How can a nanobody grip a surface that mixes oily side chains with charged ones? Burying the first is generally favorable, while burying the second is costly unless they find polar partners. The site on this gephyrin-like target, possibly a single domain of a larger protein, presents both across its strands and loops.

Target sequence: MQGILDPRPTIIKARLSCDVKLDPRPEYHRCILTWHHQEPLPWAQSTGTQMSSRLMSMRSANGLLMLPPKTEQYVELHKGEVVDVMVIGRL

Starting nanobody: QVQLVESGGGLVQAGGSLRLSCAASGSILDDYIAGWYRQAPGKQRELVAAIFHNGNTLYADSVKGRFTISRDNAKNTVYLQMNSLKPGDTAVYYCNLIQMRGRELTQYWGQGTQVTVSS

This is the structural model for those sequences.
């Protein structure tokens, strides 16, 4: 069991809030991490997409979504898929 | 395998400057992300600055305009220039390197270097 001295992780797992098409190079998108009631993983919502709610435009990003490079077999990630997020602000 | 060794920490008066270095060795990919984190006693580790493979940078709000992250690819060395230091910058500073091989993400950490800013 961790106490108050446990360091918070710098990279955490989160679920994508929207489908995202991958680029040939790794990409990093600002996002907001939100925990839903009784769900173990937060959801990561990119702040720069048109699919963001108006409330997202008023919040500061607390994460950086880390997207892998596109491959021939893997050109996109879908809503709900687990991804890595770098923590960049208060959670 | 990657190993990171930080240097350049020490005691400095408020308003002073320090330059931290992080020498990386081992199997280093071309598109790694490098960063500096810090942890003060009784506080959580926080991101200070990061530099990405495309040269873009990211800074914590508390250090913007005062700290500069940079990289020398020929030496596999990452730097943090810290100017206008404040007592609140006192912490252990850790170098971090992140590599993605396909979808596999691996992190490496240095042992840390102490920075102490006296008033």
């Amino acid at each position: 069991m961790q106490g108050i001295l446990d360091p918070r992780p710098t990279i955490i797992k989160a679920r994508l809030s929207c489908d995202v098409k991958l680029d040939p190079r790794p990409e990093y998108h600002r996002c907001i991490l939100t925990w839903h009631h009784q769900e173990p993983l937060p959801w990561a919502q990119s702040t720069g997409t048109q699919m963001s709610s108006r409330l997202m435009s008023m919040r500061s990003a607390n994460g950086l979504l880390m997207l892998p490079p596109k491959t021939e077999q893997y050109v996109e990630l879908h809503k709900g898929e687990v991804v890595d997020v770098m923590v960049i602000g208060r959670l | 395998q990657v190993q990171l060794v930080e240097s350049g920490g020490g005691l400095v008066q408020a308003g002073g400057s320090l330059r931290l270095s992080c020498a990386a060795s081992g199997s280093i990919l071309d598109d790694y992300i490098a960063g500096w984190y810090r942890q003060a006693p009784g506080k959580q580790r926080e991101l200070v600055a990061a530099i990405f493979h495309n040269g873009n940078t990211l800074y914590a709000d508390s250090v913007k305009g005062r700290f500069t992250i940079s990289r020398d690819n020929a030496k596999n060395t990452v730097y943090l220039q810290m100017n206008s230091l404040k007592p609140g910058d006192t912490a252990v500073y850790y170098c971090n390197l992140i590599q993605m091989r396909g979808r596999e993400l691996t992190q490496y950490w240095g042992q840390g270097t102490q920075v102490t800013v006296s008033s």

All structures and changes in binding here come from computer prediction, with nothing measured in a laboratory. Residues are numbered sequentially along each chain, not by an antibody scheme. Every mutation is in the binder, and the starting nanobody is initially the best design so far.

## Trial 1: position 100

Problem: Is the binder predicted to bind better with Met100 to Ile, in CDR3?

Solution: No, far worse. Met100 rests against target Leu67 and Pro68, whereas the variant cannot be placed reliably. Both residues are hydrophobic, so the shorter, branched isoleucine may simply lack the reach or flexibility. Methionine stays.

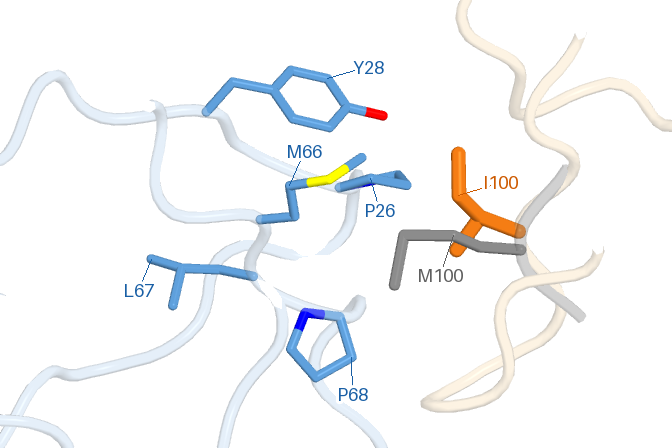
Met100 to Ile, overlaid on the earlier pose, with the old side chain gray, the new one orange and target Pro26, Tyr28, Met66, Leu67 and Pro68 blue. Here and below, any dashes link polar atoms that lie close in one sampled model; the description keeps to bonds found in a majority of the models.

## Trial 2: position 58

Problem: Would Leu58 to Ile, in CDR2, be expected to bind better or worse than the best design so far?

Solution: Neither; about the same. Leucine packs against target Ile88, which isoleucine only grazes. That contact seems to contribute little, and leucine is retained.

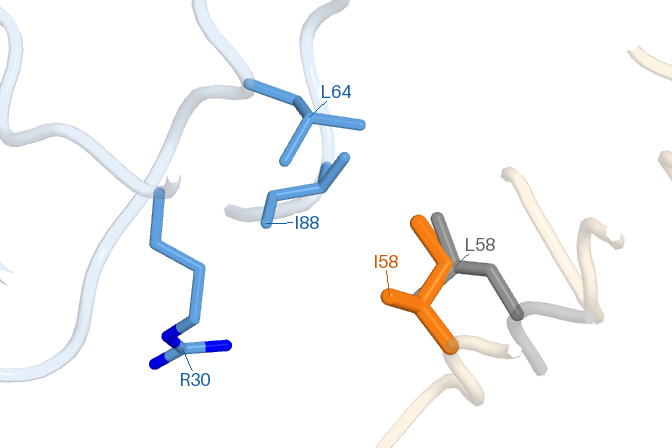
Leu58 to Ile near target Arg30, Leu64 and Ile88.

## Trial 3: position 98

Problem: How should Ile98 to Glu, in CDR3, rank against the best design so far in predicted binding?

Solution: Far below it. Ile98 lies against target Met66, and with glutamate no dependable pose emerges. The likely cost is stripping water from a charge to place it on a nonpolar surface. Isoleucine stays.

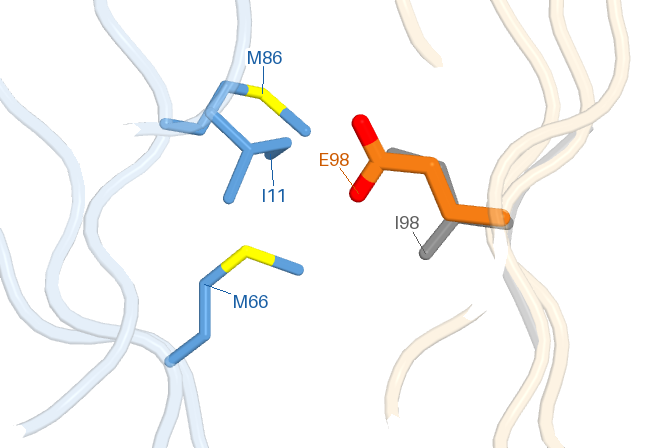
Ile98 to Glu, overlaid on the earlier pose, with target Ile11, Met66 and Met86.

## Trial 4: position 107

Problem: With Gln107 to His, in CDR3, would the modelled binder hold on more firmly?

Solution: No, far less firmly. Glutamine hydrogen-bonds to target Thr10 and packs against Ile11, while the variant's placement is uncertain. Histidine can form hydrogen bonds too, but its rigid ring may not reproduce the amide's geometry. Glutamine stays.

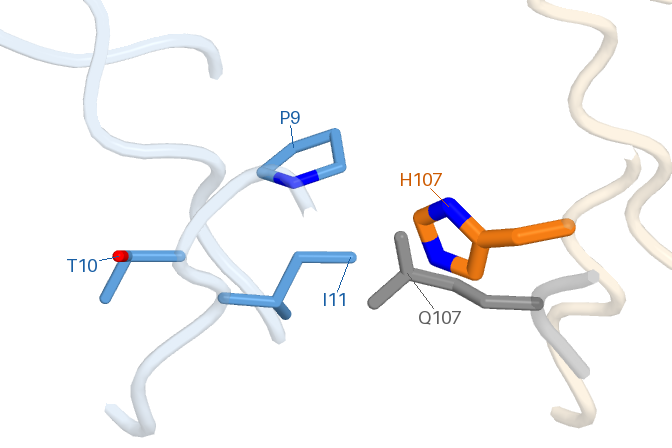
Gln107 to His beside target Pro9, Thr10 and Ile11.

## Trial 5: position 58

Problem: Does Leu58 to His improve predicted binding?

Solution: No, it is about the same. Histidine leans on target Ile88 as leucine does, suggesting that a somewhat polar ring can supply this contact. Leucine remains.

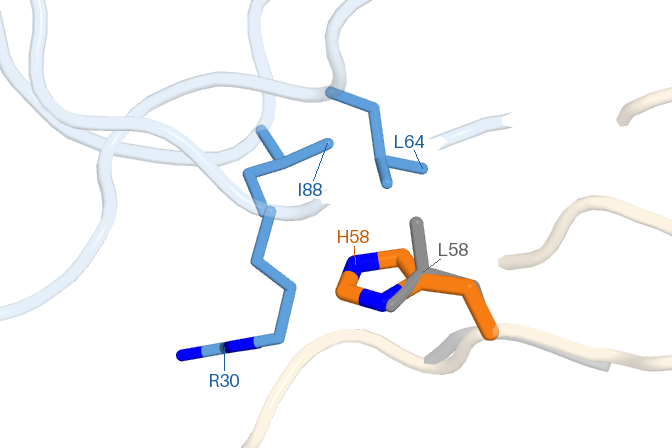
Leu58 to His near target Arg30, Leu64 and Ile88.

## Trial 6: position 52

Problem: Would Phe52 to Ile, in CDR2, be predicted to bind better or worse than the best design so far?

Solution: Better. Phenylalanine contacts target Tyr28 and Leu64, and isoleucine keeps only Tyr28. However, binder Asp31 gains a salt bridge to target Arg25 and a backbone hydrogen bond to Tyr28. The smaller side chain may let CDR1 settle closer. This becomes the best design so far, and Ile52 is carried forward.

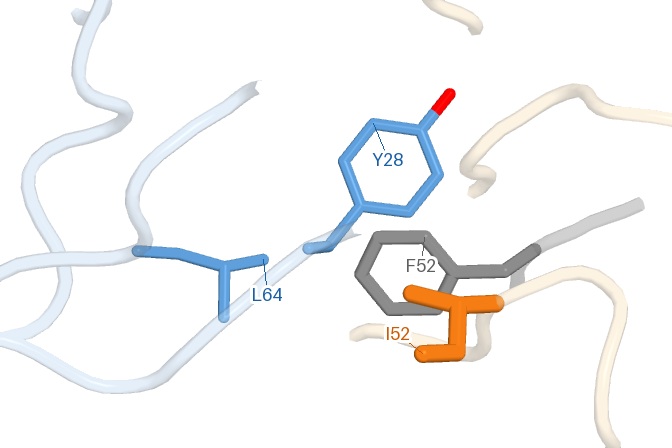
Phe52 to Ile beside target Tyr28 and Leu64.

## Trial 7: position 102

Problem: Where should Gly102 to Gln, in CDR3, rank in predicted binding?

Solution: Below the best design so far. Glycine just brushes target Pro68 and Pro69, and glutamine adds only a light touch on Thr71. Binder His53 gains a hydrogen bond to target Arg25, but binder Gln44 loses its hydrogen bond and packing with target Arg8. Perhaps the loop needs glycine's backbone freedom to seat the binder. Glycine stays.

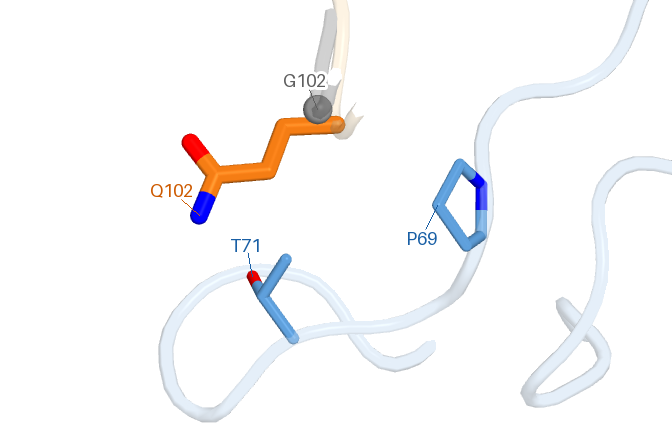
Gly102 to Gln near target Pro69 and Thr71.

## Trial 8: position 58

Problem: Would Leu58 to Gln give a firmer predicted hold?

Solution: No, a far weaker one. In the Ile52 design, Leu58 sits against target Leu64, and the glutamine variant finds no convincing pose. A flexible polar amide may cover this hydrophobic spot poorly, although histidine's tolerance in the earlier design cautions against blaming polarity alone. Leucine stays.

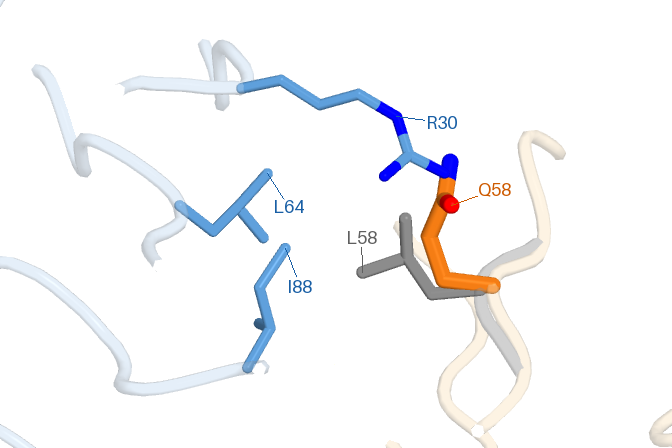
Leu58 to Gln, overlaid on the earlier pose, with target Arg30, Leu64 and Ile88.

## Trial 9: position 58

Problem: Is binding expected to be better with Leu58 to Phe?

Solution: No, about the same. The ring keeps the contact with target Leu64 and also reaches Arg30. This position appears to accept varied packing surfaces without rewarding extra size, so leucine is kept.

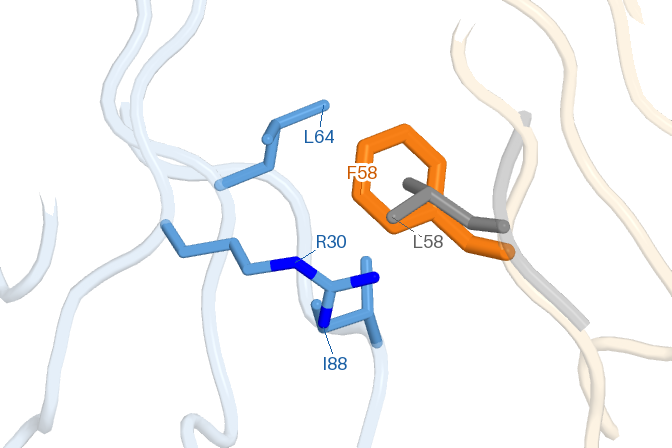
Leu58 to Phe near target Arg30, Leu64 and Ile88.

## Trial 10: position 105

Problem: Would Leu105 to Trp, in CDR3, make modelled binding better or worse?

Solution: Neither; it is about the same. Leucine packs against target Ile11, Met66 and Asp84. Tryptophan gives up Ile11, adds Pro26 and Tyr28, and hydrogen-bonds to Asp84. Binder Arg45 also gains contact with target Asp6, and binder Leu58 with target Arg30. However, binder Ile98 and Met100 both lose target Met66, and Met100 loses Leu67. The large ring seems to displace as much as it contributes. Leucine stays.

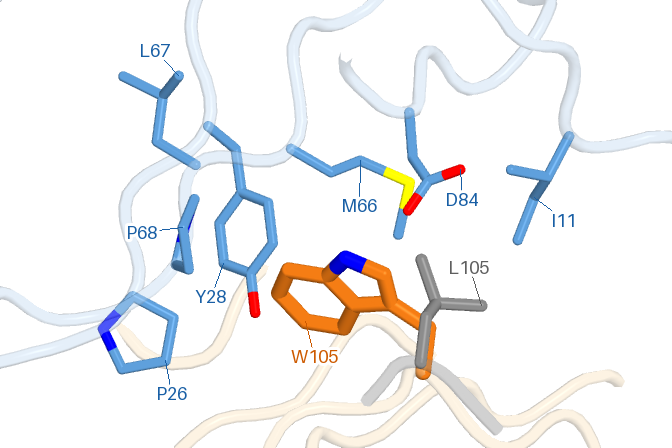
Leu105 to Trp among target Ile11, Pro26, Tyr28, Met66, Leu67, Pro68 and Asp84.

## Trial 11: position 107

Problem: How should Gln107 to Tyr rank in predicted binding?

Solution: Below the best design so far. Tyrosine still touches target Ile11 but loses the hydrogen bond to Thr10. Binder Trp109 also comes away from target Thr10, and binder Ile98 from target Met66. Together with histidine's result, this suggests that a slender amide fits better than a ring. Glutamine stays.

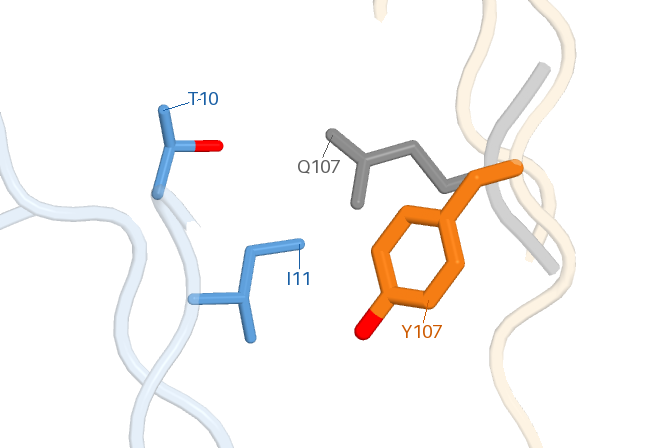
Gln107 to Tyr beside target Thr10 and Ile11.

## Trial 12: position 105

Problem: With Leu105 to Met, would the binder be expected to hold on more firmly?

Solution: No, less firmly. Methionine keeps target Ile11 but loses Met66 and Asp84, and binder Ile98 slips off target Ile11. Hydrophobicity alone seems insufficient here, and leucine is retained.

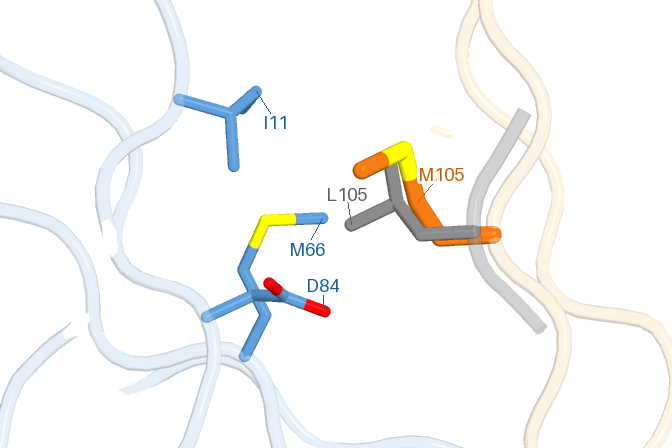
Leu105 to Met near target Ile11, Met66 and Asp84.

## Trial 13: position 31

Problem: Is the binder predicted to bind better with Asp31 to Gln, in CDR1?

Solution: No, worse. Glutamine preserves packing against target Pro26 but loses the salt bridge to Arg25 and the backbone hydrogen bond to Tyr28. Binder His53 also loses its hydrogen bond to the target's Pro26 backbone. The negative charge probably helps anchor this region, so aspartate stays.

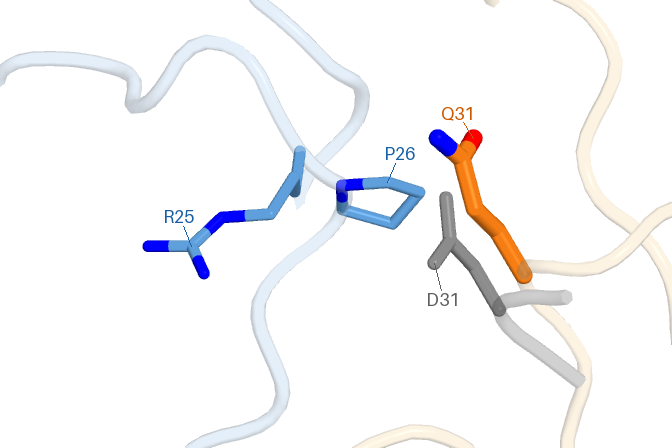
Asp31 to Gln beside target Arg25 and Pro26.

## Trial 14: position 105

Problem: Would Leu105 to Arg be predicted to bind better or worse than the best design so far?

Solution: Worse. Arginine keeps target Ile11 and Met66 and forms a salt bridge with Asp84, while binder Ile52 and Leu58 gain target Leu64 and Arg30, respectively. Yet binder Asp31 loses its backbone hydrogen bond to target Tyr28 and, as with methionine, binder Ile98 loses target Ile11. The new charge pair apparently cannot repay that disruption. Leucine stays.

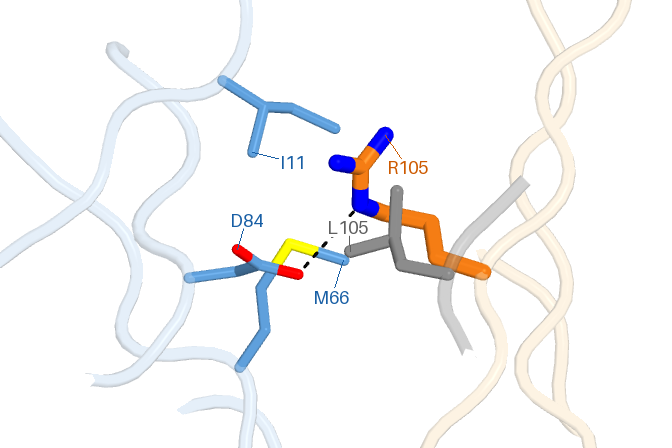
Leu105 to Arg near target Ile11, Met66 and Asp84.

## Trial 15: position 105

Problem: Where should Leu105 to Ala rank in predicted binding?

Solution: Level with the best design so far. Alanine loses target Ile11 but still touches Met66 and Asp84, adding a backbone hydrogen bond to the latter. Binder Ile98 gains target Met86, and binder Met100 exchanges target Leu67 for Tyr28. Since both alanine and tryptophan are tolerated, size seems less important than how the surrounding loop repacks. Leucine remains.

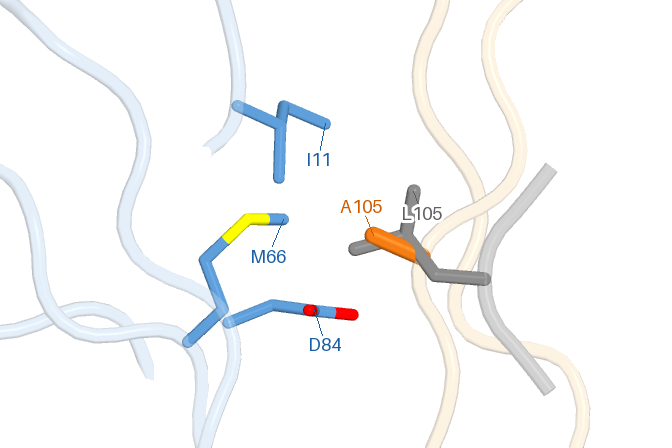
Leu105 to Ala near target Ile11, Met66 and Asp84.

## Trial 16: position 53

Problem: Would His53 to Tyr, in CDR2, give a firmer modelled grip?

Solution: No, a weaker one. Both residues hydrogen-bond to the target's Pro26 backbone and pack against its Tyr28, so the contacts do not explain the drop. Histidine stays.

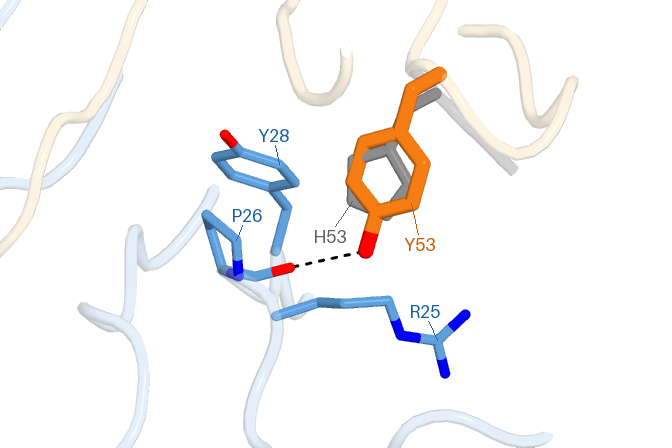
His53 to Tyr beside target Arg25, Pro26 and Tyr28.

## Trial 17: position 103

Problem: Does Arg103 to Gly, in CDR3, improve predicted binding?

Solution: No, it is worse. Arginine packs against target Pro68 and Tyr74 and hydrogen-bonds to Tyr74, whereas glycine makes no lasting contact. Binder Asp30, Ile52 and Leu58 gain target Arg25, Leu64 and Arg30, respectively, but this apparently cannot replace a long side chain offering both packing and a polar tip. Arginine stays.

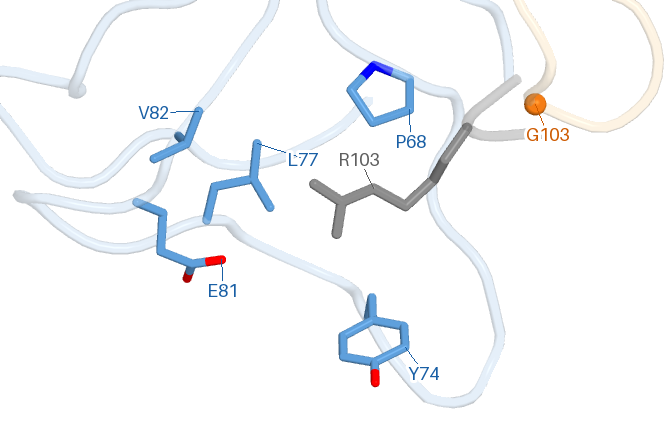
Arg103 to Gly near target Pro68, Tyr74, Leu77, Glu81 and Val82.

## Trial 18: position 33

Problem: Would Ile33 to Leu, in CDR1, be expected to bind better or worse than the best design so far?

Solution: Better. Both isomers pack against target Tyr28 and Met86. Binder Asp30 takes over the salt bridge to target Arg25 from binder Asp31. Target Tyr28 loses its hydrogen bond with binder Asp31's backbone and its packing with binder His53. These exchanges do not clearly explain the gain, though leucine's different branching may fit more comfortably. Leu33 is carried forward.

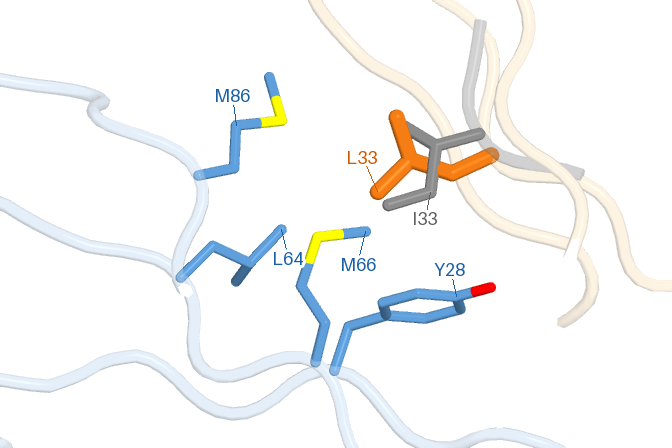
Ile33 to Leu among target Tyr28, Leu64, Met66 and Met86.

## The resulting design

The best design overall combines Phe52 to Ile with Ile33 to Leu. It is predicted to bind far better than the starting nanobody, with moderate confidence in the modelled interface.

Final nanobody: QVQLVESGGGLVQAGGSLRLSCAASGSILDDYLAGWYRQAPGKQRELVAAIIHNGNTLYADSVKGRFTISRDNAKNTVYLQMNSLKPGDTAVYYCNLIQMRGRELTQYWGQGTQVTVSS

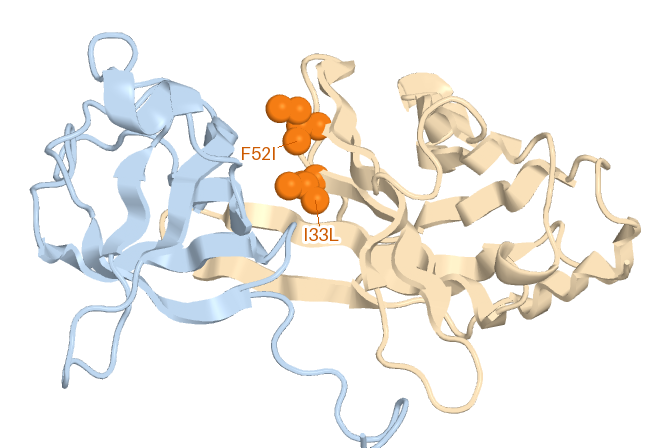
The final complex, with the target pale blue, the binder pale orange and the side chains that differ from the start as orange spheres.

## What this target wants

The predictions favor a hydrophobic center built from well-fitting aliphatic side chains. Binder Leu33 and Ile52 meet target Tyr28, binder Ile98 covers target Ile11 and Met66, and binder Met100 reaches across target Pro26, Met66, Leu67 and Pro68.

Around that center, they favor specific polar partners: a CDR1 aspartate for target Arg25, binder His53 for the target's Pro26 backbone, binder Gln107 for target Thr10, and binder Arg103 for target Tyr74 and Glu81. Binder positions 58 and 105 allow more variety, although nothing tried at either beats leucine.

In the binder, the predictions argue against a negative charge at 98, isoleucine at 100, rings at 107, glutamine at 31, 58 or 102, tyrosine at 53, loss of the side chain at 103, and long flexible side chains at 105. A new contact is best judged alongside whatever its neighbors lose.